# Designing a minibinder against a PRC-barrel protein

The target was a PRC-barrel domain-containing protein from Methylobacteriaceae, possibly a single domain of the full protein.

Target sequence: MSDAHMTSAPSHPFIESSRVEGTAVYDANGKQIGVIKRLVIEKVNGNVAYAVTSFRKFIGGSSESHTIPWSYLHYDLGLQGYRTNITEEQLHNAPEFSRRDDHLISGQEWELLAEYYAGPL

The site combined strand residues, including I41, H74, Y75 and Y82, with a short helix bearing W70 and S71 and a more distant helical region around E111 and A118. The binder had 79 residues and presented two helices and their flanking loops.

Starting binder: LLGDLVMTESEAQALDDALARFAKSARDLAAAIREYGRGGSREDVEDAAFFYNELRDHVIDVLDRIRRRNGKPLLRDLQ

Co-folded model of the target and the binder:
């Protein structure tokens, strides 16, 4: 492993994972609901980690970019992709900041997002 | 939330270590998937996926121990 990955070596507060663009994301039933755009893992202060995922609306036909907590992505060998219990309704009602493709979320925003997806409590 | 959690120095270090290991596993899995698409080893994807899933679960476990002490809902109960 060379320091060619040292584009993440500056004193930035986060580490962008290698590009996994195009890996499929499936719902709990095994139906493809989107693809990964990138994984972003913040290393410093708050230790935030999340994924930016392009989710397709299978009804309606458009795709939307969503940031979701990394903890909701399990890799499924049988599907050869990521699986999540996040529902289309949850994506639709998610906080506005999580739908901005080029927005790196703060530790506070990540916590709000994790709480949102964890449930209505 | 992470910002509201009270952590010991040991817990903060354990969380940082867990996140660093998970980040590496995500990169390794991404690389293995890419190489498999180029005729690479399926076994490499399987190994990388195993570590990714194990380290994801470990980060959740570390966070949930801290969250329990802080009276927060556990992540594992909501996934």
């Amino acid at each position: 492993m060379s320091d060619a990955h040292m584009t993440s070596a500056p004193s930035h507060p986060f580490i962008e994972s290698s590009r996994v663009e195009g890996t499929a994301v499936y719902d709990a039933n095994g139906k493809q609901i989107g693809v990964i755009k990138r994984l972003v893992i913040e290393k410093v202060n708050g230790n935030v980690a999340y994924a930016v995922t392009s989710f397709r609306k299978f009804i309606g036909g458009s795709s939307e970019s969503h940031t979701i907590p990394w903890s909701y992505l399990h890799y499924d060998l049988g599907l050869q992709g990521y699986r999540t219990n996040i529902t289309e309704e949850q994506l639709h009602n998610a906080p506005e900041f999580s739908r901005r493709d080029d927005h790196l979320i703060s530790g506070q925003e990540w916590e709000l997002l994790a709480e949102y997806y964890a449930g209505p409590l | 939330l992470l910002g509201d959690l009270v952590m010991t120095e040991s817990e903060a270090q354990a969380l940082d270590d867990a996140l660093a290991r998970f980040a590496k596993s995500a990169r390794d899995l991404a690389a293995a998937i890419r190489e498999y698409g180029r005729g690479g080893s399926r076994e490499d994807v399987e190994d990388a996926a195993f570590f990714y899933n194990e380290l994801r679960d470990h980060v959740i476990d570390v966070l949930d121990r801290i969250r329990r002490r802080n009276g927060k809902p556990l992540l594992r109960d909501l996934q």

All structures and binding changes described here were predicted by a computational model, not observed in experiments. Each mutant carried one or more swaps in the binder and was compared with the parent, meaning the best design up to that point.

## The two helices and the target's aromatic residues

Y52W enlarged a tyrosine on binder helix 2 that lay against target Y75 and Y82 and hydrogen-bonded to the backbone of L73. What happened to predicted binding was that it stayed put, and the parent was kept. The binder, however, took up a different pose, in which W52 had no lasting contact with the target. The tie therefore did not show that tryptophan could do the tyrosine's job.

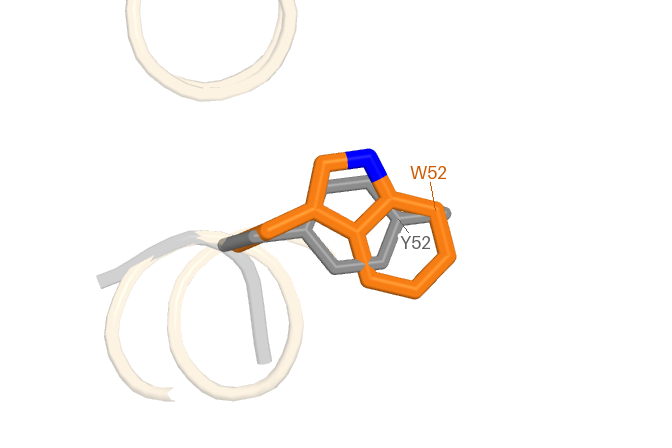
Y52W, with the old binder overlaid on the new pose and no target residue in range; close-ups show old side chains in gray, new ones in orange and target residues in blue. The close-ups each come from a single predicted structure, whose polar contacts are dashed; the text counts only contacts that most of the models share.

The next mutant combined F22Y and Y36F on helix 1. Binder F22 had rested on target I41 and W70, while Y36 only grazed target Q80. Per the model, the pair probably lowered affinity, and no reliable pose emerged. Burying a new hydroxyl at position 22 may have been costly, but neither swap was tested alone.

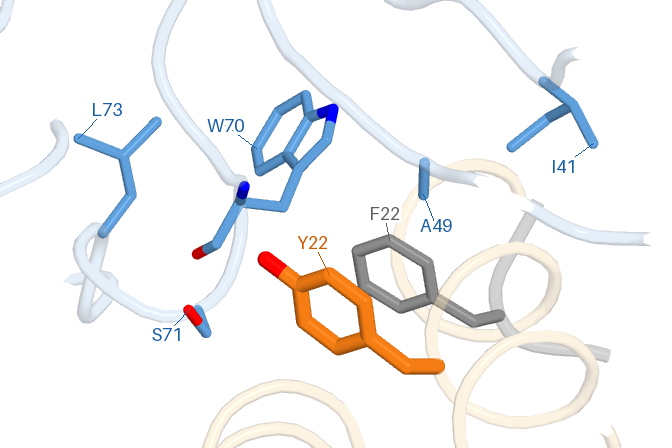
F22Y beside target I41, A49, W70, S71 and L73.

L29M, E46I and R56V came together. Binder L29 had contacted target Y75 and Y82, and E46 had leaned on L77. Binder R56 had lain against target W70 and S71, hydrogen-bonding to the backbone of S71 and L73. The predicted verdict was unchanged binding, so the parent stayed. In a new pose, M29 and V56 had no regular partners and I46 met the target's own R56, which revealed little about the original contacts.

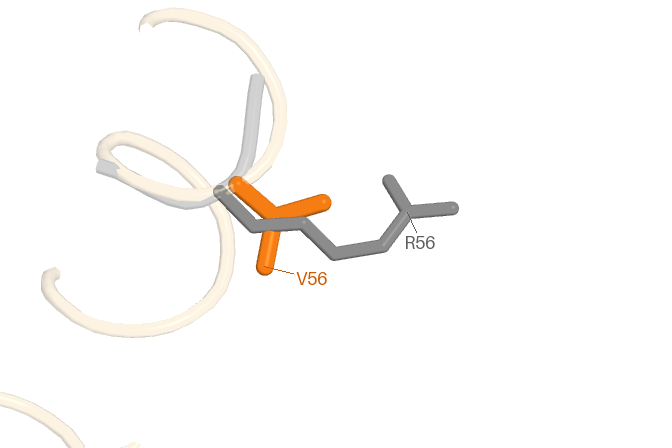
R56V, with the old binder overlaid on the new pose and no target residue near enough to draw.

L1R was paired with N53W. Binder L1 had brushed target E115, and N53 had sat against target H74, hydrogen-bonding to it and to the backbone of Y75. Predicted binding held level, and the swaps were not kept. Again the binder docked differently, with neither new side chain steadily engaged.

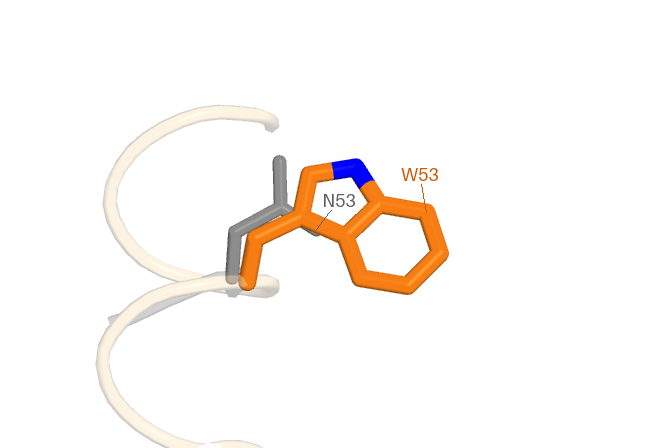
N53W, with the old binder overlaid on the new pose and no target residue within drawing range.

## The terminal loops and the helix faces

G3P replaced a flexible glycine in the binder's N-terminal loop that had lightly touched target E111. Per the model, it probably did not alter affinity, and it was left out. The pose shifted, and P3 just reached target N45. Proline restricts the backbone, but that brought no apparent benefit here.

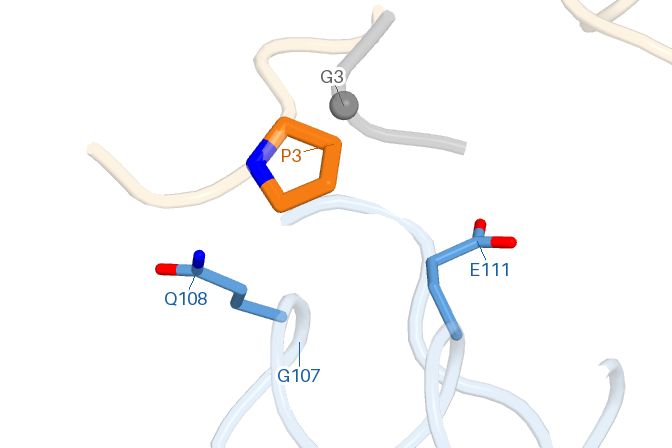
G3P with target G107, Q108 and E111.

R34E, Y52E and L78F formed one mutant. Binder R34 had skimmed target R19, Y52 had occupied its site by L73, Y75 and Y82, and L78 had rested on target A118. The predicted verdict was sharply reduced binding, with no dependable pose. A charge in place of the Y52 ring was a plausible cause, though the other swaps could have contributed.

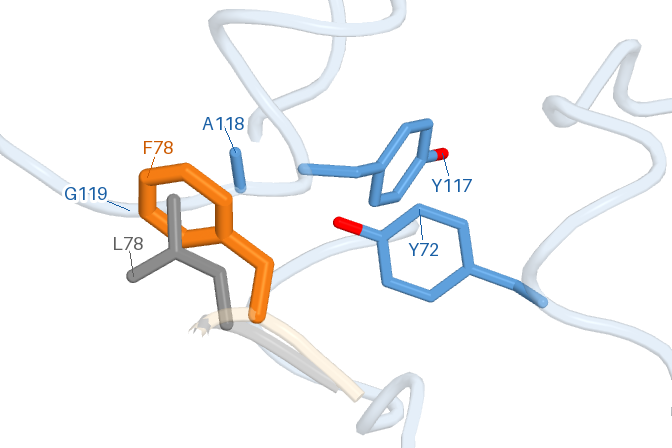
L78F placed on the parent's pose, near target Y72, Y117, A118 and G119.

A26Y and L78Y introduced tyrosines on helix 1 and in the C-terminal loop. Binder A26 had scarcely reached target L39 and I41, while L78 lay on A118. What happened to predicted binding was that it went up, and this mutant became the parent. Y26 nestled against target I36, L39 and Y82, and Y78 covered A114 as well as A118, although binder F22 lost contact with I41. The ring at 26 seemed to fill hydrophobic space beyond alanine's reach, but the gain belonged to the pair.

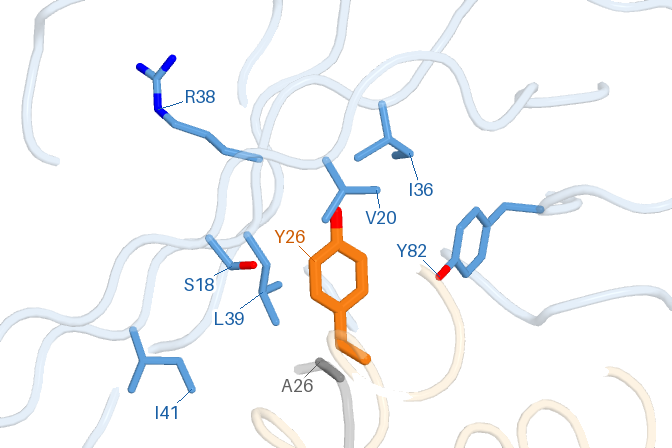
A26Y among target S18, V20, I36, R38, L39, I41 and Y82.

Y52D, on its own, replaced the tyrosine that bridged the target's L73 backbone and its Y75 and Y82 rings. Per the model, it probably lowered affinity greatly, and the binder could not be placed with confidence. Aspartate is short and expensive to strip of water, so it was likely a poor substitute between aromatic side chains.

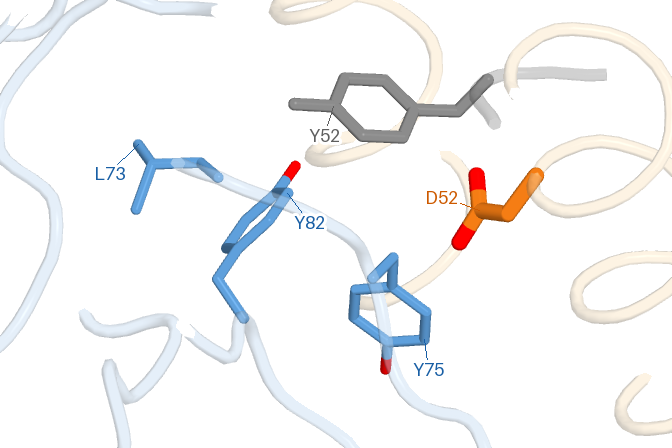
Y52D placed on the parent's pose, with target L73, Y75 and Y82.

D16S was combined with Y26A. Binder D16 had only brushed target K43, whereas Y26 lay against I36, L39 and Y82. The predicted verdict was much weaker binding. The binder moved to another pose, where neither S16 nor A26 held a contact. This was consistent with a useful ring at 26, although the loss of D16 could not be separated from it.

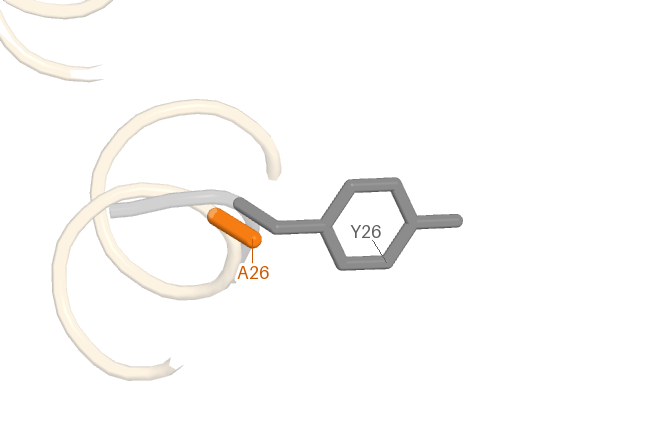
Y26A, with the old binder overlaid on the new pose and no target residue close enough to show.

N53V replaced the binder asparagine that lay against target H74 and Y75 and hydrogen-bonded to H74 and the Y75 backbone. Predicted binding went down. The pose changed, and V53 found no steady partner. Like tryptophan earlier, valine lacked the amide that may have helped hold this pose, though the mutant containing tryptophan had found an alternative that fared as well as its parent.

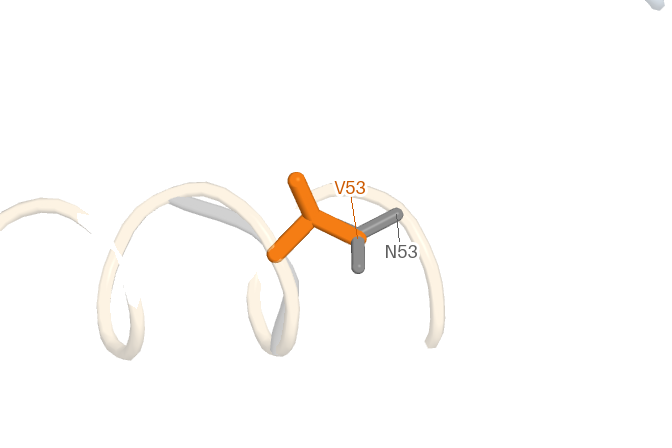
N53V, with the old binder overlaid on the new pose and no target residue in range.

## Helix 1 and its neighbors

R27Y and L29F put more aromatic rings on helix 1. Binder R27 had formed a salt bridge with target E16, and L29 had fitted against target Y75 and Y82. Per the model, the pair probably lowered affinity. The binder settled elsewhere, with neither ring consistently touching the target. Loss of the charge pair, crowding at 29, or both could have been responsible.

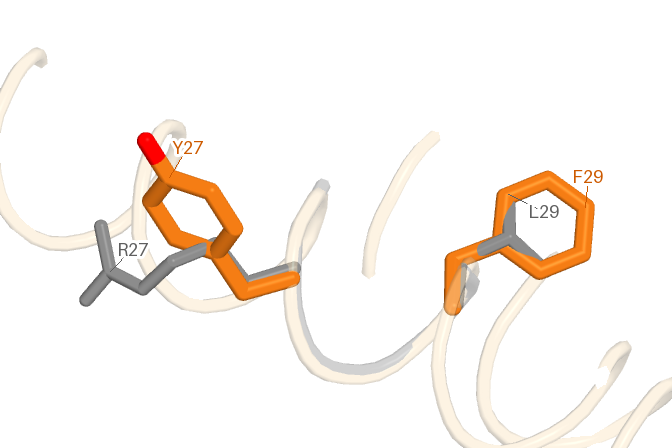
R27Y and L29F, with the old binder overlaid on the new pose and no target residue near enough to draw.

A12T changed a helix 1 alanine that had no persistent contact with the target. The predicted verdict was improved binding, and T12 was carried forward. The threonine made no persistent contact either, so the contacts did not explain the gain.

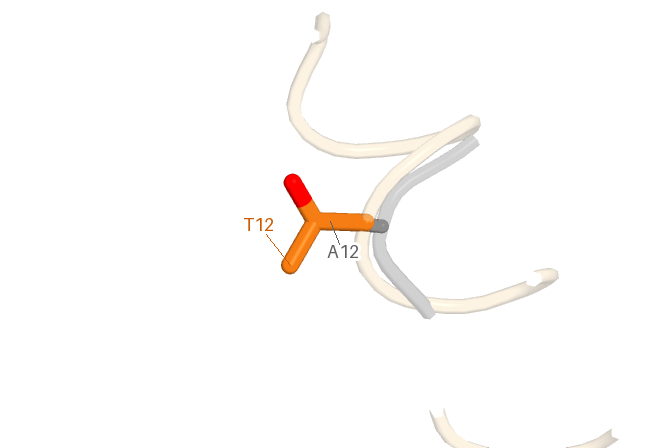
A12T, with no target residue within drawing range.

A30E lengthened a binder side chain that had barely met target V20. What happened to predicted binding was that it rose, making this mutant the parent. E30 hydrogen-bonded to target T23 and Y82, while binder L19 lost its contact with N47. Glutamate probably helped by bringing a carboxylate within reach of the hydroxyls bordering the hydrophobic patch.

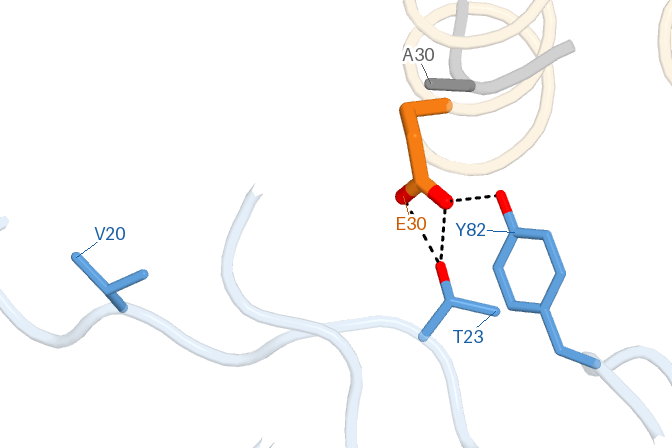
A30E with target V20, T23 and Y82.

## Around target V48, W70 and Y82

L2N made a polar residue of the binder leucine that was by then resting on target V48. Per the model, it probably did not alter affinity, and the parent was retained. N2 merely grazed target Q108, while binder I33 gained a contact with T23. The leucine's contact seemed dispensable, or was offset elsewhere.

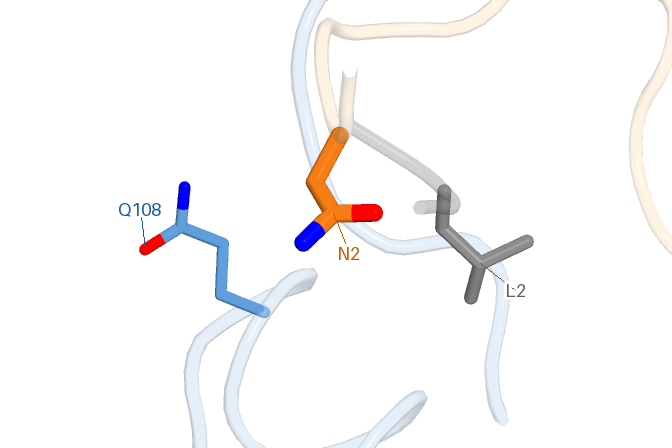
L2N, with the old binder overlaid on the new pose, near target Q108.

Y52M offered a flexible, nonpolar chain in place of the binder ring that lay against target H74, Y75 and Y82 and hydrogen-bonded to the L73 backbone. The predicted verdict was greatly reduced binding, without a trustworthy pose. Unwanted charge could therefore not be the whole story at 52. Since no replacement had preserved the pose, the site probably needed tyrosine's particular combination of ring shape and hydroxyl.

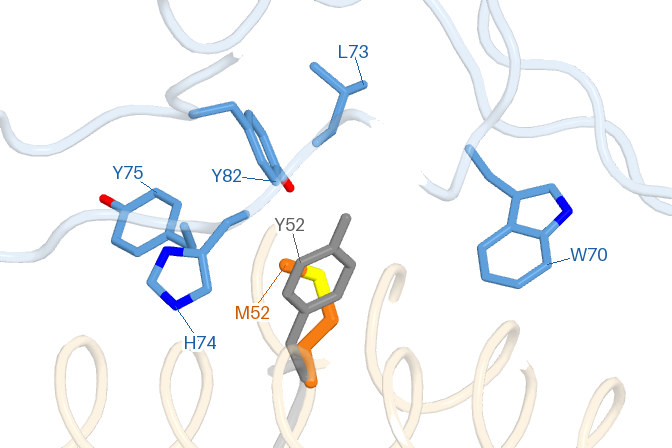
Y52M placed on the parent's pose, with target W70, L73, H74, Y75 and Y82.

L19F, L63S and L75I replaced three binder leucines. L19 had contacted target I41 and A49, L63 had contacted W70, and L75 had contacted W110. Predicted binding went up, and all three swaps entered the parent. In a shifted pose, F19 lay against target I41, V48, A51 and W70, while S63 had no steady contact and I75 only skimmed W70 and S71. Binder T12 now met target N47, E30 leaned on Y82 and I33 reached T23, but Y78 left A114. The phenyl ring may have filled the hydrophobic patch better, although no mutant isolated it.

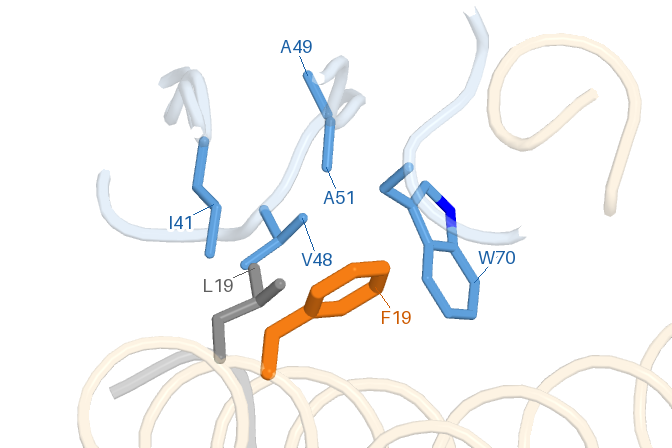
L19F among target I41, V48, A49, A51 and W70.

L2M changed the binder leucine that now lay on target V48 and A49. Per the model, it probably left affinity as it was, and L2 stayed. Methionine touched the same residues. Together with L2N, this suggested a tolerant position.

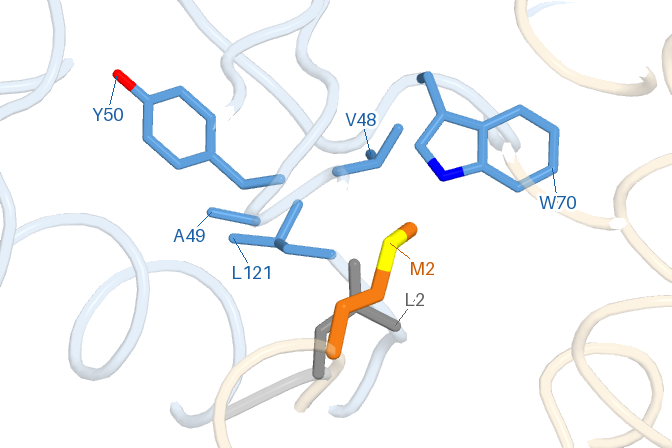
L2M with target V48, A49, Y50, W70 and L121.

E30D shortened the binder glutamate that hydrogen-bonded to target T23 and Y82 and leaned on the Y82 ring. The predicted verdict was reduced binding, and E30 was retained. The pose shifted, and D30 only brushed T23. Because the charge was unchanged, reach was the likely issue, as it had been with alanine.

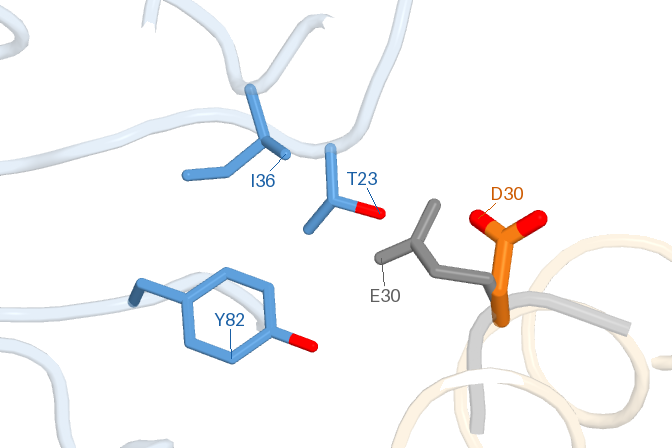
E30D with target T23, I36 and Y82.

## The interface as a whole

The best design carried A12T, L19F, A26Y, A30E, L63S, L75I and L78Y. It was predicted to bind far better than the starting binder, with a confidently modelled interface.

Final binder: LLGDLVMTESETQALDDAFARFAKSYRDLEAAIREYGRGGSREDVEDAAFFYNELRDHVIDVSDRIRRRNGKPLIRDYQ

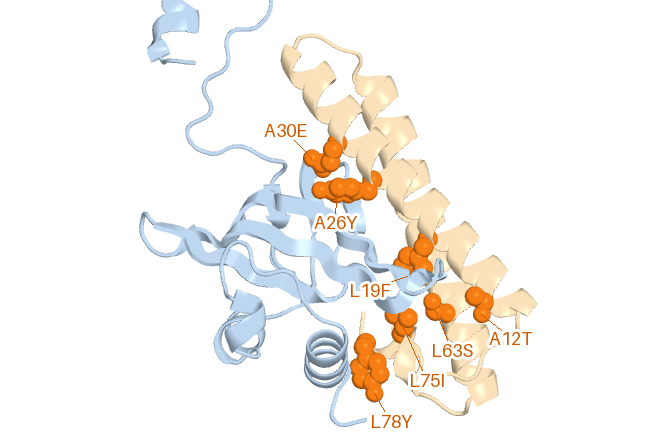
The final complex, with the target in pale blue, the binder in pale orange and side chains that differ from the start as orange spheres.

The predictions favored aromatic side chains along binder helix 1: F19 against target I41, V48, A51 and W70, F22 against L39 and W70, and Y26 against I36, L39 and Y82. Support for these came from combined swaps and modelled contacts. Beside them, binder L29 and I33 supplied aliphatic packing on target Y75, and position 30 favored glutamate, long enough to hydrogen-bond to T23 and Y82.

On helix 2, the clearest preference was for binder Y52, which joined aromatic packing to a hydrogen bond with the target backbone. Binder N53 and R56 also bonded to that backbone, although the need for R56 was not established, and V59 and I60 covered target W70. At the edges, binder Y78 rested on target A118, position 2 tolerated variety, and T12 was favored for reasons that remained unclear.

The predictions argued against acidic or flexible replacements for Y52, valine at 53 and shorter side chains at 30. Added bulk was no general remedy, since the mutants containing F22Y and L29F both fared worse. Overall, the model favored well-fitted hydrophobic side chains, bordered by polar groups that could reach the target's hydroxyls and exposed backbone.